Shaping an antibody against a plant CID domain

A helix-borne tryptophan is the landmark of this site, which also holds leucines, isoleucines and several arginines. The target is a CID domain-containing protein from Mesangiospermae, and the binder is an antibody Fv. Every structure and outcome here reflects a computed view of the interface, not a laboratory measurement.

Target sequence: MNKAKQVVETWDRQFHGSPREKRLAFLYLANDILQNSRRKGSEFVGEFWKVLPDALRDVIQNGDDFARNAALRLICIE

Starting design: VH: QVQLQESGPGLVKPSETLSLTCTVSGFSRSIFALHWVRQAPGKGLEWLGVILSPGPTLYNTPFTSRLTISVDTSKNQFSLKLSSVTAADTAVYYCARQKDQVIEHWGQGTLVTVSS VL: EIVLTQSPDFQSVTPKEKVTITCRASQSVSNYLHWYQQKPDQSPKLLIKHASELLSGIPSRFSGSGSGTDFTLTINSLEAEDAATYYCQQNNYLPWTFGQGTKLEIK

In silico complex, binder last:
Amino acid sequence: MNKAKQVVETWDRQFHGSPREKRLAFLYLANDILQNSRRKGSEFVGEFWKVLPDALRDVIQNGDDFARNAALRLICIE
Amino acid sequence: QVQLQESGPGLVKPSETLSLTCTVSGFSRSIFALHWVRQAPGKGLEWLGVILSPGPTLYNTPFTSRLTISVDTSKNQFSLKLSSVTAADTAVYYCARQKDQVIEHWGQGTLVTVSS
Amino acid sequence: EIVLTQSPDFQSVTPKEKVTITCRASQSVSNYLHWYQQKPDQSPKLLIKHASELLSGIPSRFSGSGSGTDFTLTINSLEAEDAATYYCQQNNYLPWTFGQGTKLEIK
């Protein structure tokens, strides 16, 4: 199992095990990881693609207006 | 080079569904947000909504019942459908890509006229 | 919803003059205020992000300032190609909103 897969699976587990008010912080962490690995062909992008849709949906559905807007602004990788 | 190109019929009859496609240059596994913004003739800019790819869609409040934004990553295409249109929906429609938290890259826009 | 009110709505200006456009938000948007230029029959073009950060390729005669509720776009020495409509835009709150626009014409 490659390093990116291990990191993302740990992130996903910790996200779901964390209280709702801390879940936005996990999105910031994912963004930091993606920004630091934002070179062509990064394995982190592919692995986060598997988990981020559900995590984003959770924060947007269950967060306040601040969390929803922060999630929108935060995850935008070119 | 980021390029976005809107396409669709320029004329739509009242009560029908306005349907537009935005083609984005380059196929990518990137995570990003694609916005739709419109501008009625002689008027200002109105944010319609956004789709996160991957992720959910968010709509401006007046449009929640009529607007659907979707993506087909196999075709590098984003779609907008606005149902039950009236003359008030006549506008230039833009798709635009978010970069570094801000809407930065815009398509050229396509005029849609709602008329009998 | 955050209302952005620009002033003036319209201004006829002479080349080489300093031009100031203001944007007032109905509540604080922190520094999440951005400026766009739109020339006739063209798409909007991002000039300044986060109140004061000039995008690459934008002439240095453009600058932005402010935070919270009061923001200013300045064109230090107007050039003929700056004739356009200018919009402020906020993304501190959903929905994202634009100001009504300020149209600059050349005398």
């Amino acid at each position: 199992m490659n390093k990116a897969k291990q990191v993302v699976e740990t992130w996903d587990r910790q996200f779901h095990g964390s209280p709702r008010e801390k879940r936005l912080a996990f999105l910031y962490l994912a963004n930091d990881i993606l920004q630091n690995s934002r070179r062509k062909g990064s394995e982190f992008v592919g692995e986060f693609w598997k988990v981020l849709p559900d995590a984003l949906r959770d924060v947007i559905q269950n967060g306040d207006d601040f969390a929803r807007n922060a999630a929108l602004r935060l995850i935008c990788i070119e | 080079q980021v390029q976005l190109q809107e396409s669709g019929p320029g004329l739509v009859k009242p009560s029908e569904t306005l349907s537009l496609t935005c083609t984005v240059s380059g196929f990518s596994r990137s995570i990003f947000a694609l916005h739709w913004v419109r501008q009625a003739p002689g008027k200002g800019l109105e944010w319609l909504g956004v789709i996160l790819s991957p992720g959910p869609t968010l709509y401006n409040t007046p449009f929640t019942s009529r607007l659907t934004i979707s993506v087909d990553t196999s075709k590098n295409q984003f779609s907008l459908k606005l149902s039950s249109v009236t003359a008030a929906d006549t506008a230039v429609y833009y798709c635009a890509r978010q970069k570094d938290q801000v809407i930065e890259h815009w398509g050229q826009g396509t005029l849609v006229t709602v008329s009998s | 919803e955050i209302v952005l009110t620009q002033s003036p709505d319209f201004q006829s200006v002479t080349p080489k003059e300093k031009v100031t456009i203001t944007c007032r938000a109905s509540q604080s948007v922190s520094n999440y205020l951005h400026w766009y230029q739109q020339k006739p029959d063209q798409s909007p073009k991002l000039l300044i992000k986060h109140a004061s950060e000039l995008l690459s390729g934008i002439p240095s005669r453009f600058s932005g300032s402010g935070s919270g509720t009061d923001f200013t776009l300045t064109i230090n020495s107007l050039e003929a190609e700056d004739a356009a409509t200018y919009y402020c835009q906020q993304n501190n709150y959903l929905p994202w909103t634009f100001g009504q626009g300020t149209k600059l014409e050349i005398k």

Numbering is sequential along each chain rather than by an antibody scheme. Each step mutates the running best, initially the starting design, and is compared with it. Only improvements carry forward.

Q: What does heavy-chain P56A/L58I do in step 1?

A: The modelled interface improves, and both mutations are kept. In CDR-H2, both positions still touch target I60, while position 56 trades target L56 for R57 and position 58 trades target L72 for R68. Heavy-chain P54 gains a backbone hydrogen bond to target R57, perhaps because the loop settles differently.

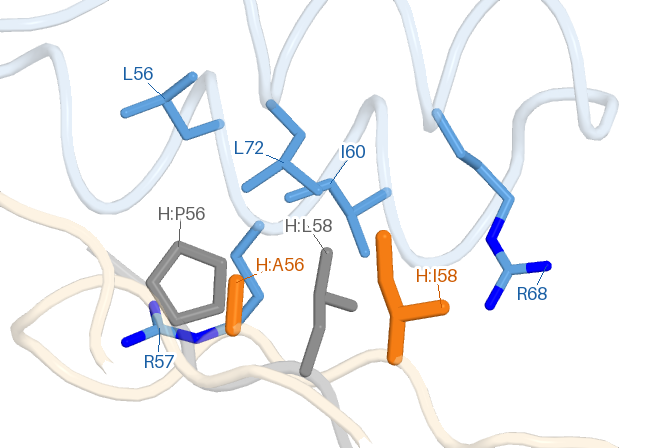
Heavy-chain P56A/L58I, with old side chains in gray, new ones in orange, and target L56, R57, I60, R68 and L72 in blue. Throughout, dashed lines are the polar contacts of just the one model drawn; only those that persist from model to model count as bonds in the text.

Q: How does heavy-chain A56Y/Q101D fare in step 2?

A: Predicted affinity decreases. The tyrosine touches target R57 but loses I60, and heavy-chain P54 loses its hydrogen bond, suggesting a poor fit for the ring. The CDR-H3 aspartate lies against target R73, as glutamine does, without forming a salt bridge.

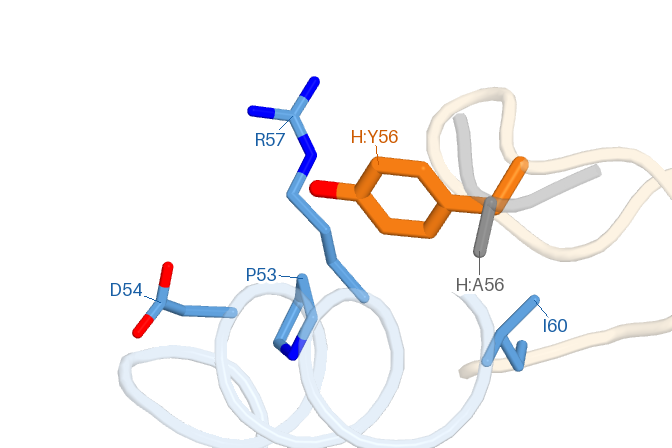
Heavy-chain A56Y beside target P53, R57 and I60.

Q: Step 3 pairs heavy-chain A56T with light-chain N92Y. What follows?

A: The modelled interface deteriorates sharply. Threonine keeps target I60 but loses R57, and the heavy-chain P54 hydrogen bond disappears again. In CDR-L3, the tyrosine's backbone bonds to target R73 as well as N69, apparently too little to compensate.

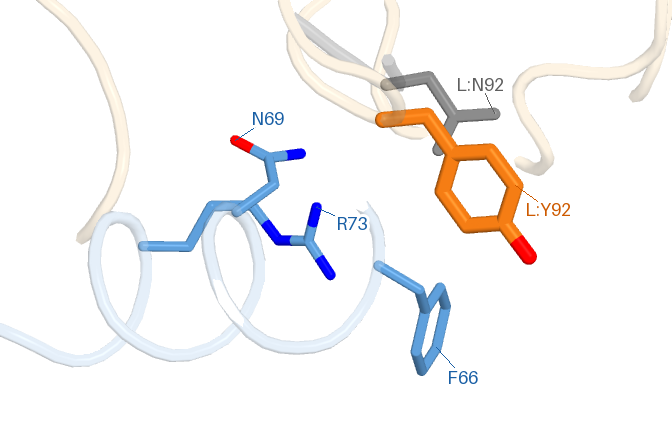
Light-chain N92Y near target F66, N69 and R73.

Q: What about heavy-chain I58L with light-chain N92Y in step 4?

A: The pair is predicted to diminish binding. Both positions keep their partners, and only the contact between light-chain L94 and target R68 goes, so the contacts explain little.

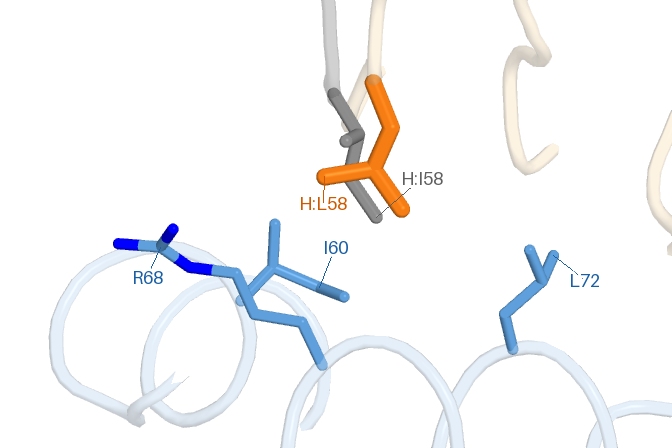
Heavy-chain I58L among target I60, R68 and L72.

Q: What comes of light-chain N91D/W96Y in step 5?

A: Predicted affinity is essentially unchanged, so the running best stands. Position 91 exchanges packing against target R73 for a backbone hydrogen bond to it. Tyrosine, like tryptophan, bonds to target N69 and covers L72, which suggests either ring can serve.

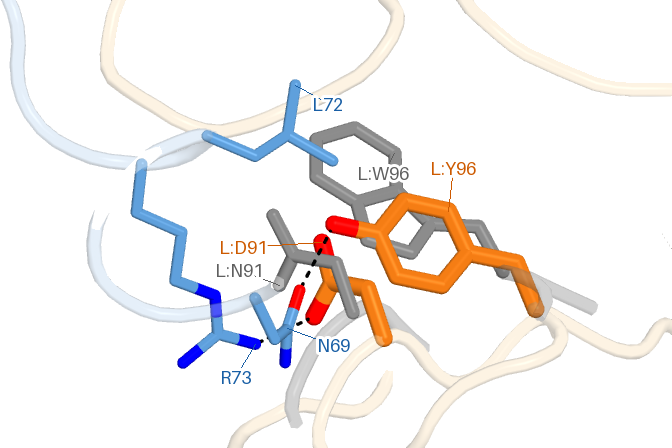
Light-chain N91D/W96Y with target N69, L72 and R73.

Q: Step 6 tries heavy-chain L52F and light-chain N92F. What happens?

A: Predicted affinity decreases. Heavy-chain F52 reaches target I60 as well as L56, and light-chain F92 adds a backbone bond to target R73. However, CDR-H1 loses its backbone bond to target I77 and a contact with E78, which may outweigh those gains.

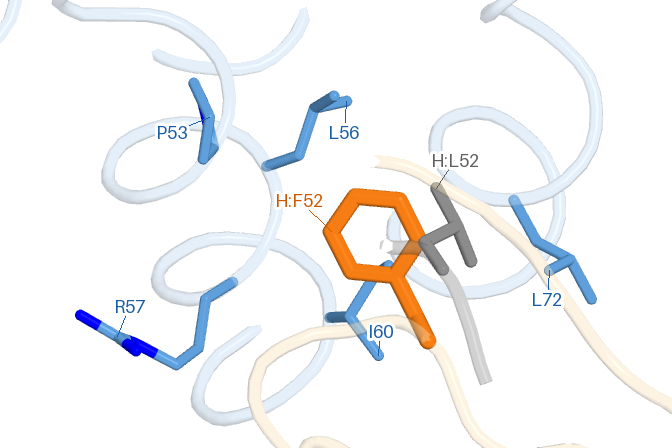
Heavy-chain L52F near target L56, I60 and L72.

Q: How do heavy-chain Q101Y and light-chain N91E perform in step 7?

A: They are predicted to diminish binding greatly. The tyrosine extends from target R73 to L74 and C76, and the glutamate forms a salt bridge with R73. These gains leave the result unexplained, though burying a charge can be costly.

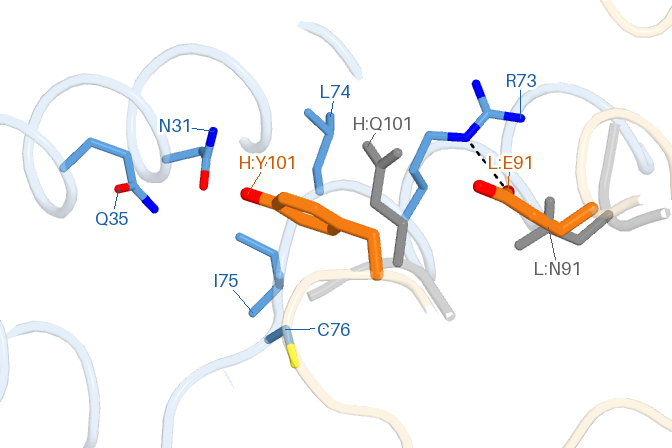
Heavy-chain Q101Y and light-chain N91E around target R73, L74 and C76.

Q: What do heavy-chain S30I and light-chain L94Q bring in step 8?

A: The modelled interface deteriorates severely, and the binder cannot be placed reliably. In the running best, the serine meets target E78 and the leucine rests against target D65, R68 and N69. Either change in polarity could be responsible.

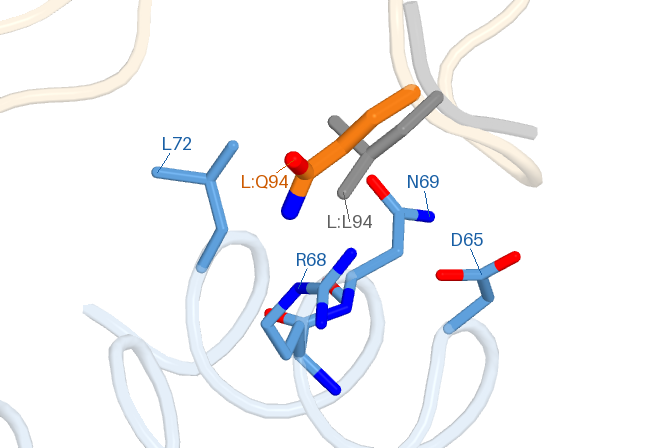
Light-chain L94Q with target D65, R68 and N69.

Q: Where does heavy-chain S53T/Q98K lead in step 9?

A: Predicted affinity increases, giving a new running best. Where serine only grazes target W49, threonine sits against target P53. The CDR-H3 lysine keeps glutamine's hydrogen bond to the target L72 backbone, adds one to I75, and lies along L72 and R73. Its long chain and charged tip plausibly suit these backbone carbonyls, though either mutation may supply the gain.

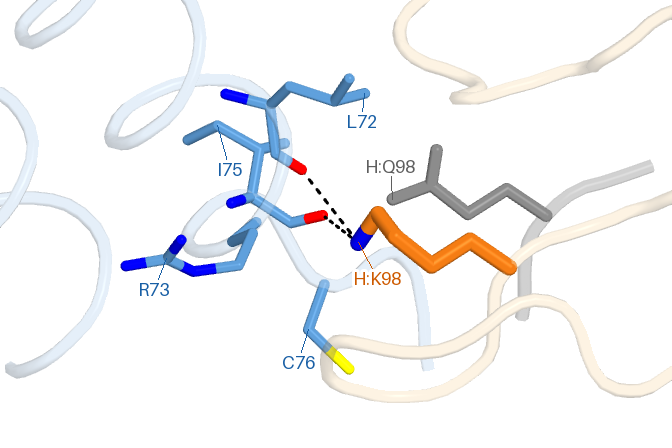
Heavy-chain Q98K beside target L72, R73 and I75.

Q: What is the effect of heavy-chain A56G/D100E in step 10?

A: The modelled interface deteriorates. Without alanine's methyl group, position 56 lets go of target R57 and I60, and heavy-chain P54 loses its hydrogen bond. Position 100 stays peripheral, so glycine seems the likelier cause.

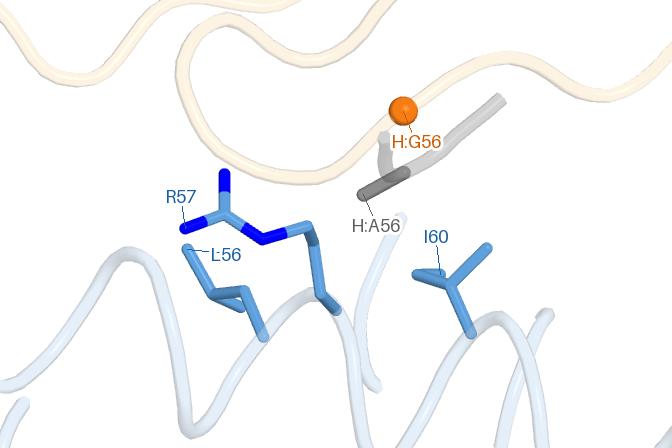
Heavy-chain A56G near target L56, R57 and I60.

Q: Step 11 combines heavy-chain F32Y and light-chain L94I. What results?

A: Predicted affinity decreases steeply. In CDR-H1, position 32 loses its faint touch on target I77. The isoleucine keeps target R68 and N69 and adds L72, while heavy-chain L52 loses that same leucine, hinting at disturbed hydrophobic packing.

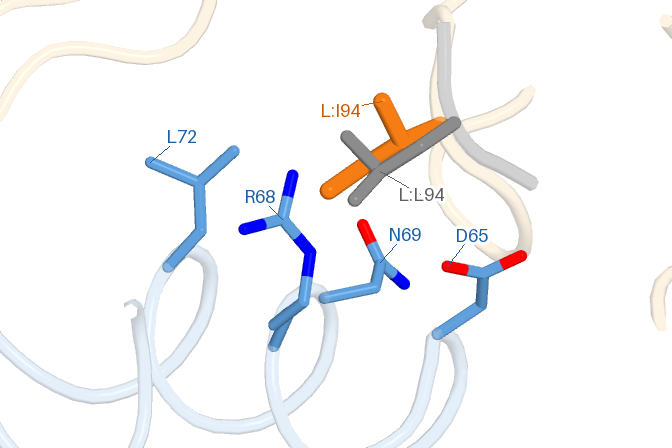
Light-chain L94I beside target R68, N69 and L72.

Q: What about heavy-chain I31W with light-chain Y32W in step 12?

A: The pair is predicted to boost binding and joins the running best. Heavy-chain position 31 leaves target L52, P53, L56 and I75 for W49, and neighbouring heavy-chain F32 now nestles against target W49, L52, L56 and C76. In CDR-L1, the larger ring stays on target R73. Aromatic packing at either site could account for the gain.

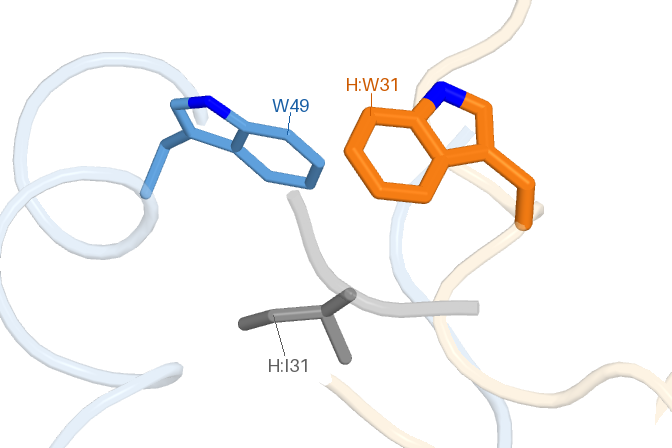
Heavy-chain I31W beside target W49, with the old binder laid onto the new pose.

Q: How does heavy-chain G55P/K98D fare in step 13?

A: The modelled interface deteriorates markedly. Proline loses glycine's backbone bond to target Q61. Aspartate gives up lysine's hold on target R73 and the L74 backbone, touching C76 instead. A carboxylate cannot donate hydrogen bonds to carbonyls, which probably contributes.

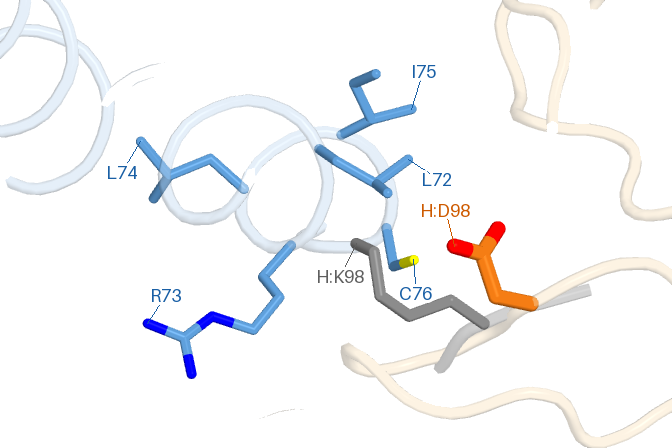
Heavy-chain K98D near target R73, L74 and C76.

Q: What does heavy-chain F32Y/D100L do in step 14?

A: It is predicted to diminish binding. Tyrosine loses phenylalanine's contacts with target W49, L52, L56 and C76, while position 100 remains at the fringe. The added hydroxyl may be unwelcome in this nonpolar patch.

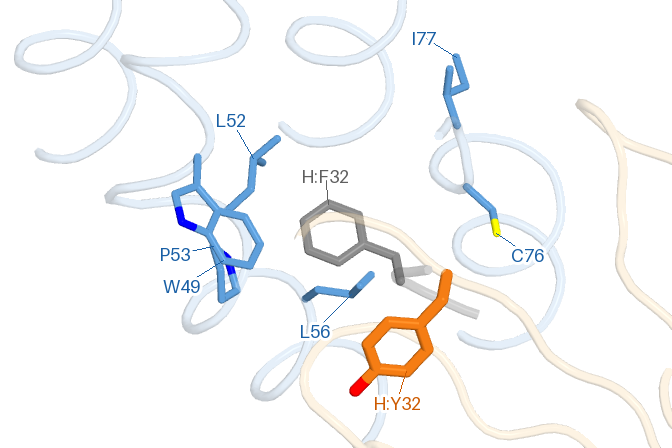
Heavy-chain F32Y with target W49, L52, L56 and C76.

Q: Step 15 introduces heavy-chain T53F/P54W. What follows?

A: Predicted affinity decreases greatly. Phenylalanine adds target L56 and I75 to P53, and tryptophan lies against target R57, I60 and I75. Yet the pose shifts and the backbone bonds to target R57 and Q61 vanish, suggesting that the added bulk displaces CDR-H2.

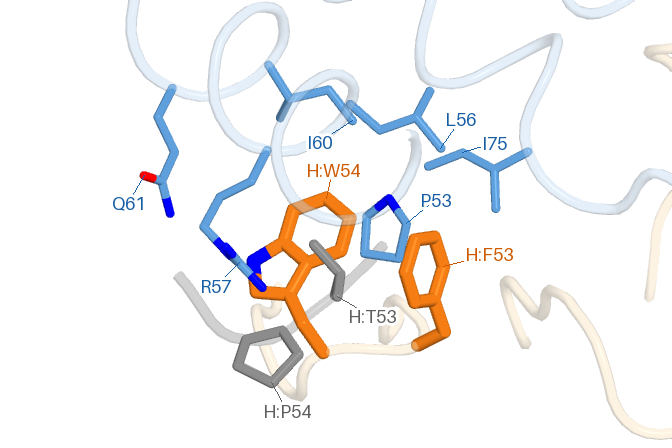
Heavy-chain T53F/P54W among target P53, R57, I60 and I75.

Q: What comes of heavy-chain R29F/S30L in step 16?

A: The modelled interface deteriorates. Leucine moves position 30 from target E78 to V45 and W49, but position 29 now only skims that tryptophan and heavy-chain W31 leaves it. The loss of CDR-H2's backbone bonds to target R57 and Q61 may also matter.

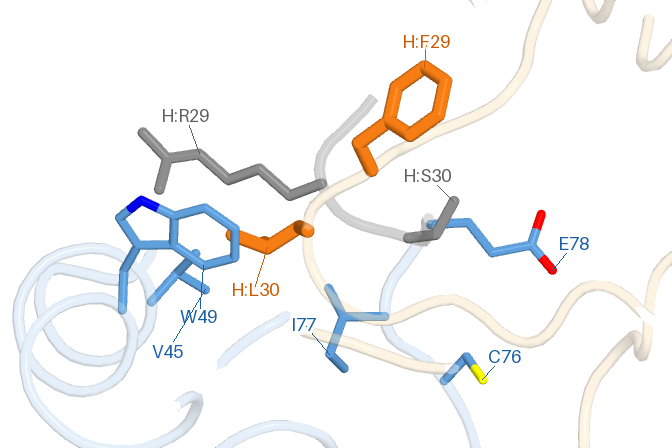
Heavy-chain R29F/S30L near target V45, W49 and E78.

Q: Where does heavy-chain F32R/A56T lead in step 17?

A: It is predicted to diminish binding strongly. Arginine abandons phenylalanine's nonpolar patch, presumably a poor home for a charge. Threonine keeps target I60 and bonds to R57, but heavy-chain P54 loses its own bond there.

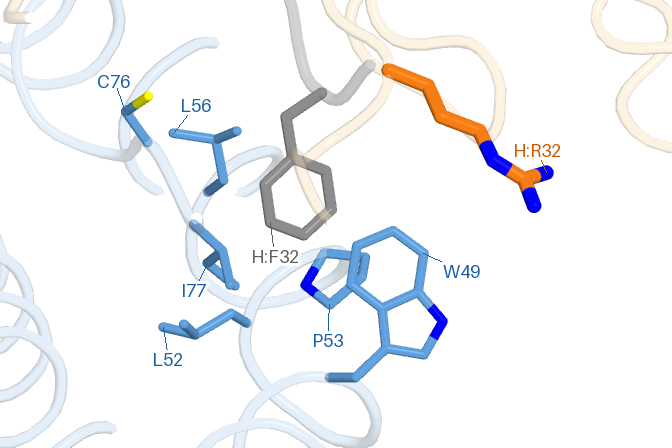
Heavy-chain F32R with target W49, L52, L56 and C76.

Q: How does heavy-chain R29Y/F32W perform in step 18?

A: Predicted affinity holds about level, and neither mutation is kept. Tyrosine adds target V45 and I77 to W49, while tryptophan retains target W49 and L56 and trades L52 and C76 for I75. The patch appears to tolerate another largely nonpolar ring.

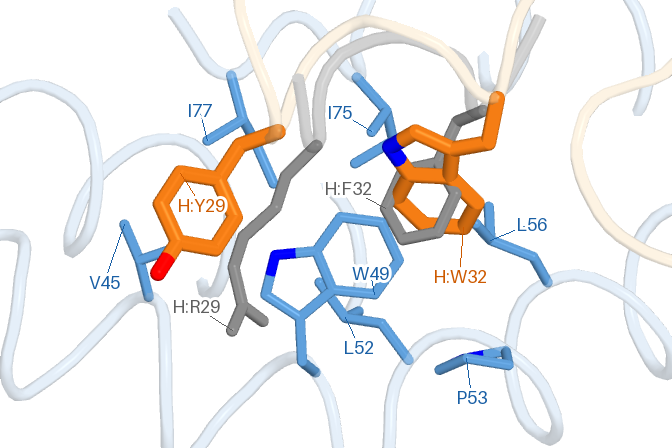
Heavy-chain R29Y/F32W around target V45, W49, L56 and I75.

The overall best comes from step 12 and carries heavy-chain I31W/S53T/P56A/L58I/Q98K with light-chain Y32W. Its modelled interface improves greatly on the start and is predicted with moderate confidence.

Final design: VH: QVQLQESGPGLVKPSETLSLTCTVSGFSRSWFALHWVRQAPGKGLEWLGVILTPGATIYNTPFTSRLTISVDTSKNQFSLKLSSVTAADTAVYYCARKKDQVIEHWGQGTLVTVSS VL: EIVLTQSPDFQSVTPKEKVTITCRASQSVSNWLHWYQQKPDQSPKLLIKHASELLSGIPSRFSGSGSGTDFTLTINSLEAEDAATYYCQQNNYLPWTFGQGTKLEIK

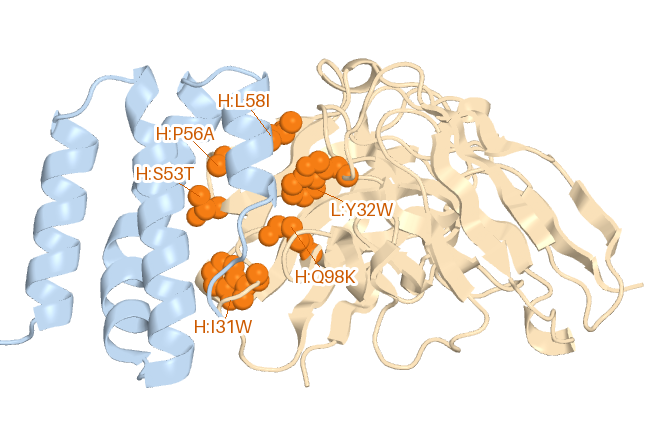
The whole final complex, with the target in pale blue, the binder in pale orange and the mutated side chains as orange spheres.

What this target wants has to be inferred, because every step changes a pair of residues. The predictions favor aromatic rings around target W49: tryptophan at heavy-chain 31, and phenylalanine or tryptophan at heavy-chain 32, which also reaches target L56. They favor a compact CDR-H2, with heavy-chain T53 on target P53, heavy-chain L52, A56 and I58 around target I60, and backbone hydrogen bonds to target R57 and Q61.

Around target R73, they favor light-chain W32 and a lysine at heavy-chain 98 that can bond to the nearby target backbone. Target N69 and L72 suit tryptophan or tyrosine at light-chain 96, with light-chain N92 and L94 retained alongside.

The predictions argue against tyrosine or arginine at heavy-chain 32, large rings at heavy-chain 52 to 54 or light-chain 92, and glycine, threonine or tyrosine at heavy-chain 56. No step placing an acid near target R73 brings a predicted gain. Extra contacts alone are a poor guide, especially when they cost the backbone hydrogen bonds of CDR-H2.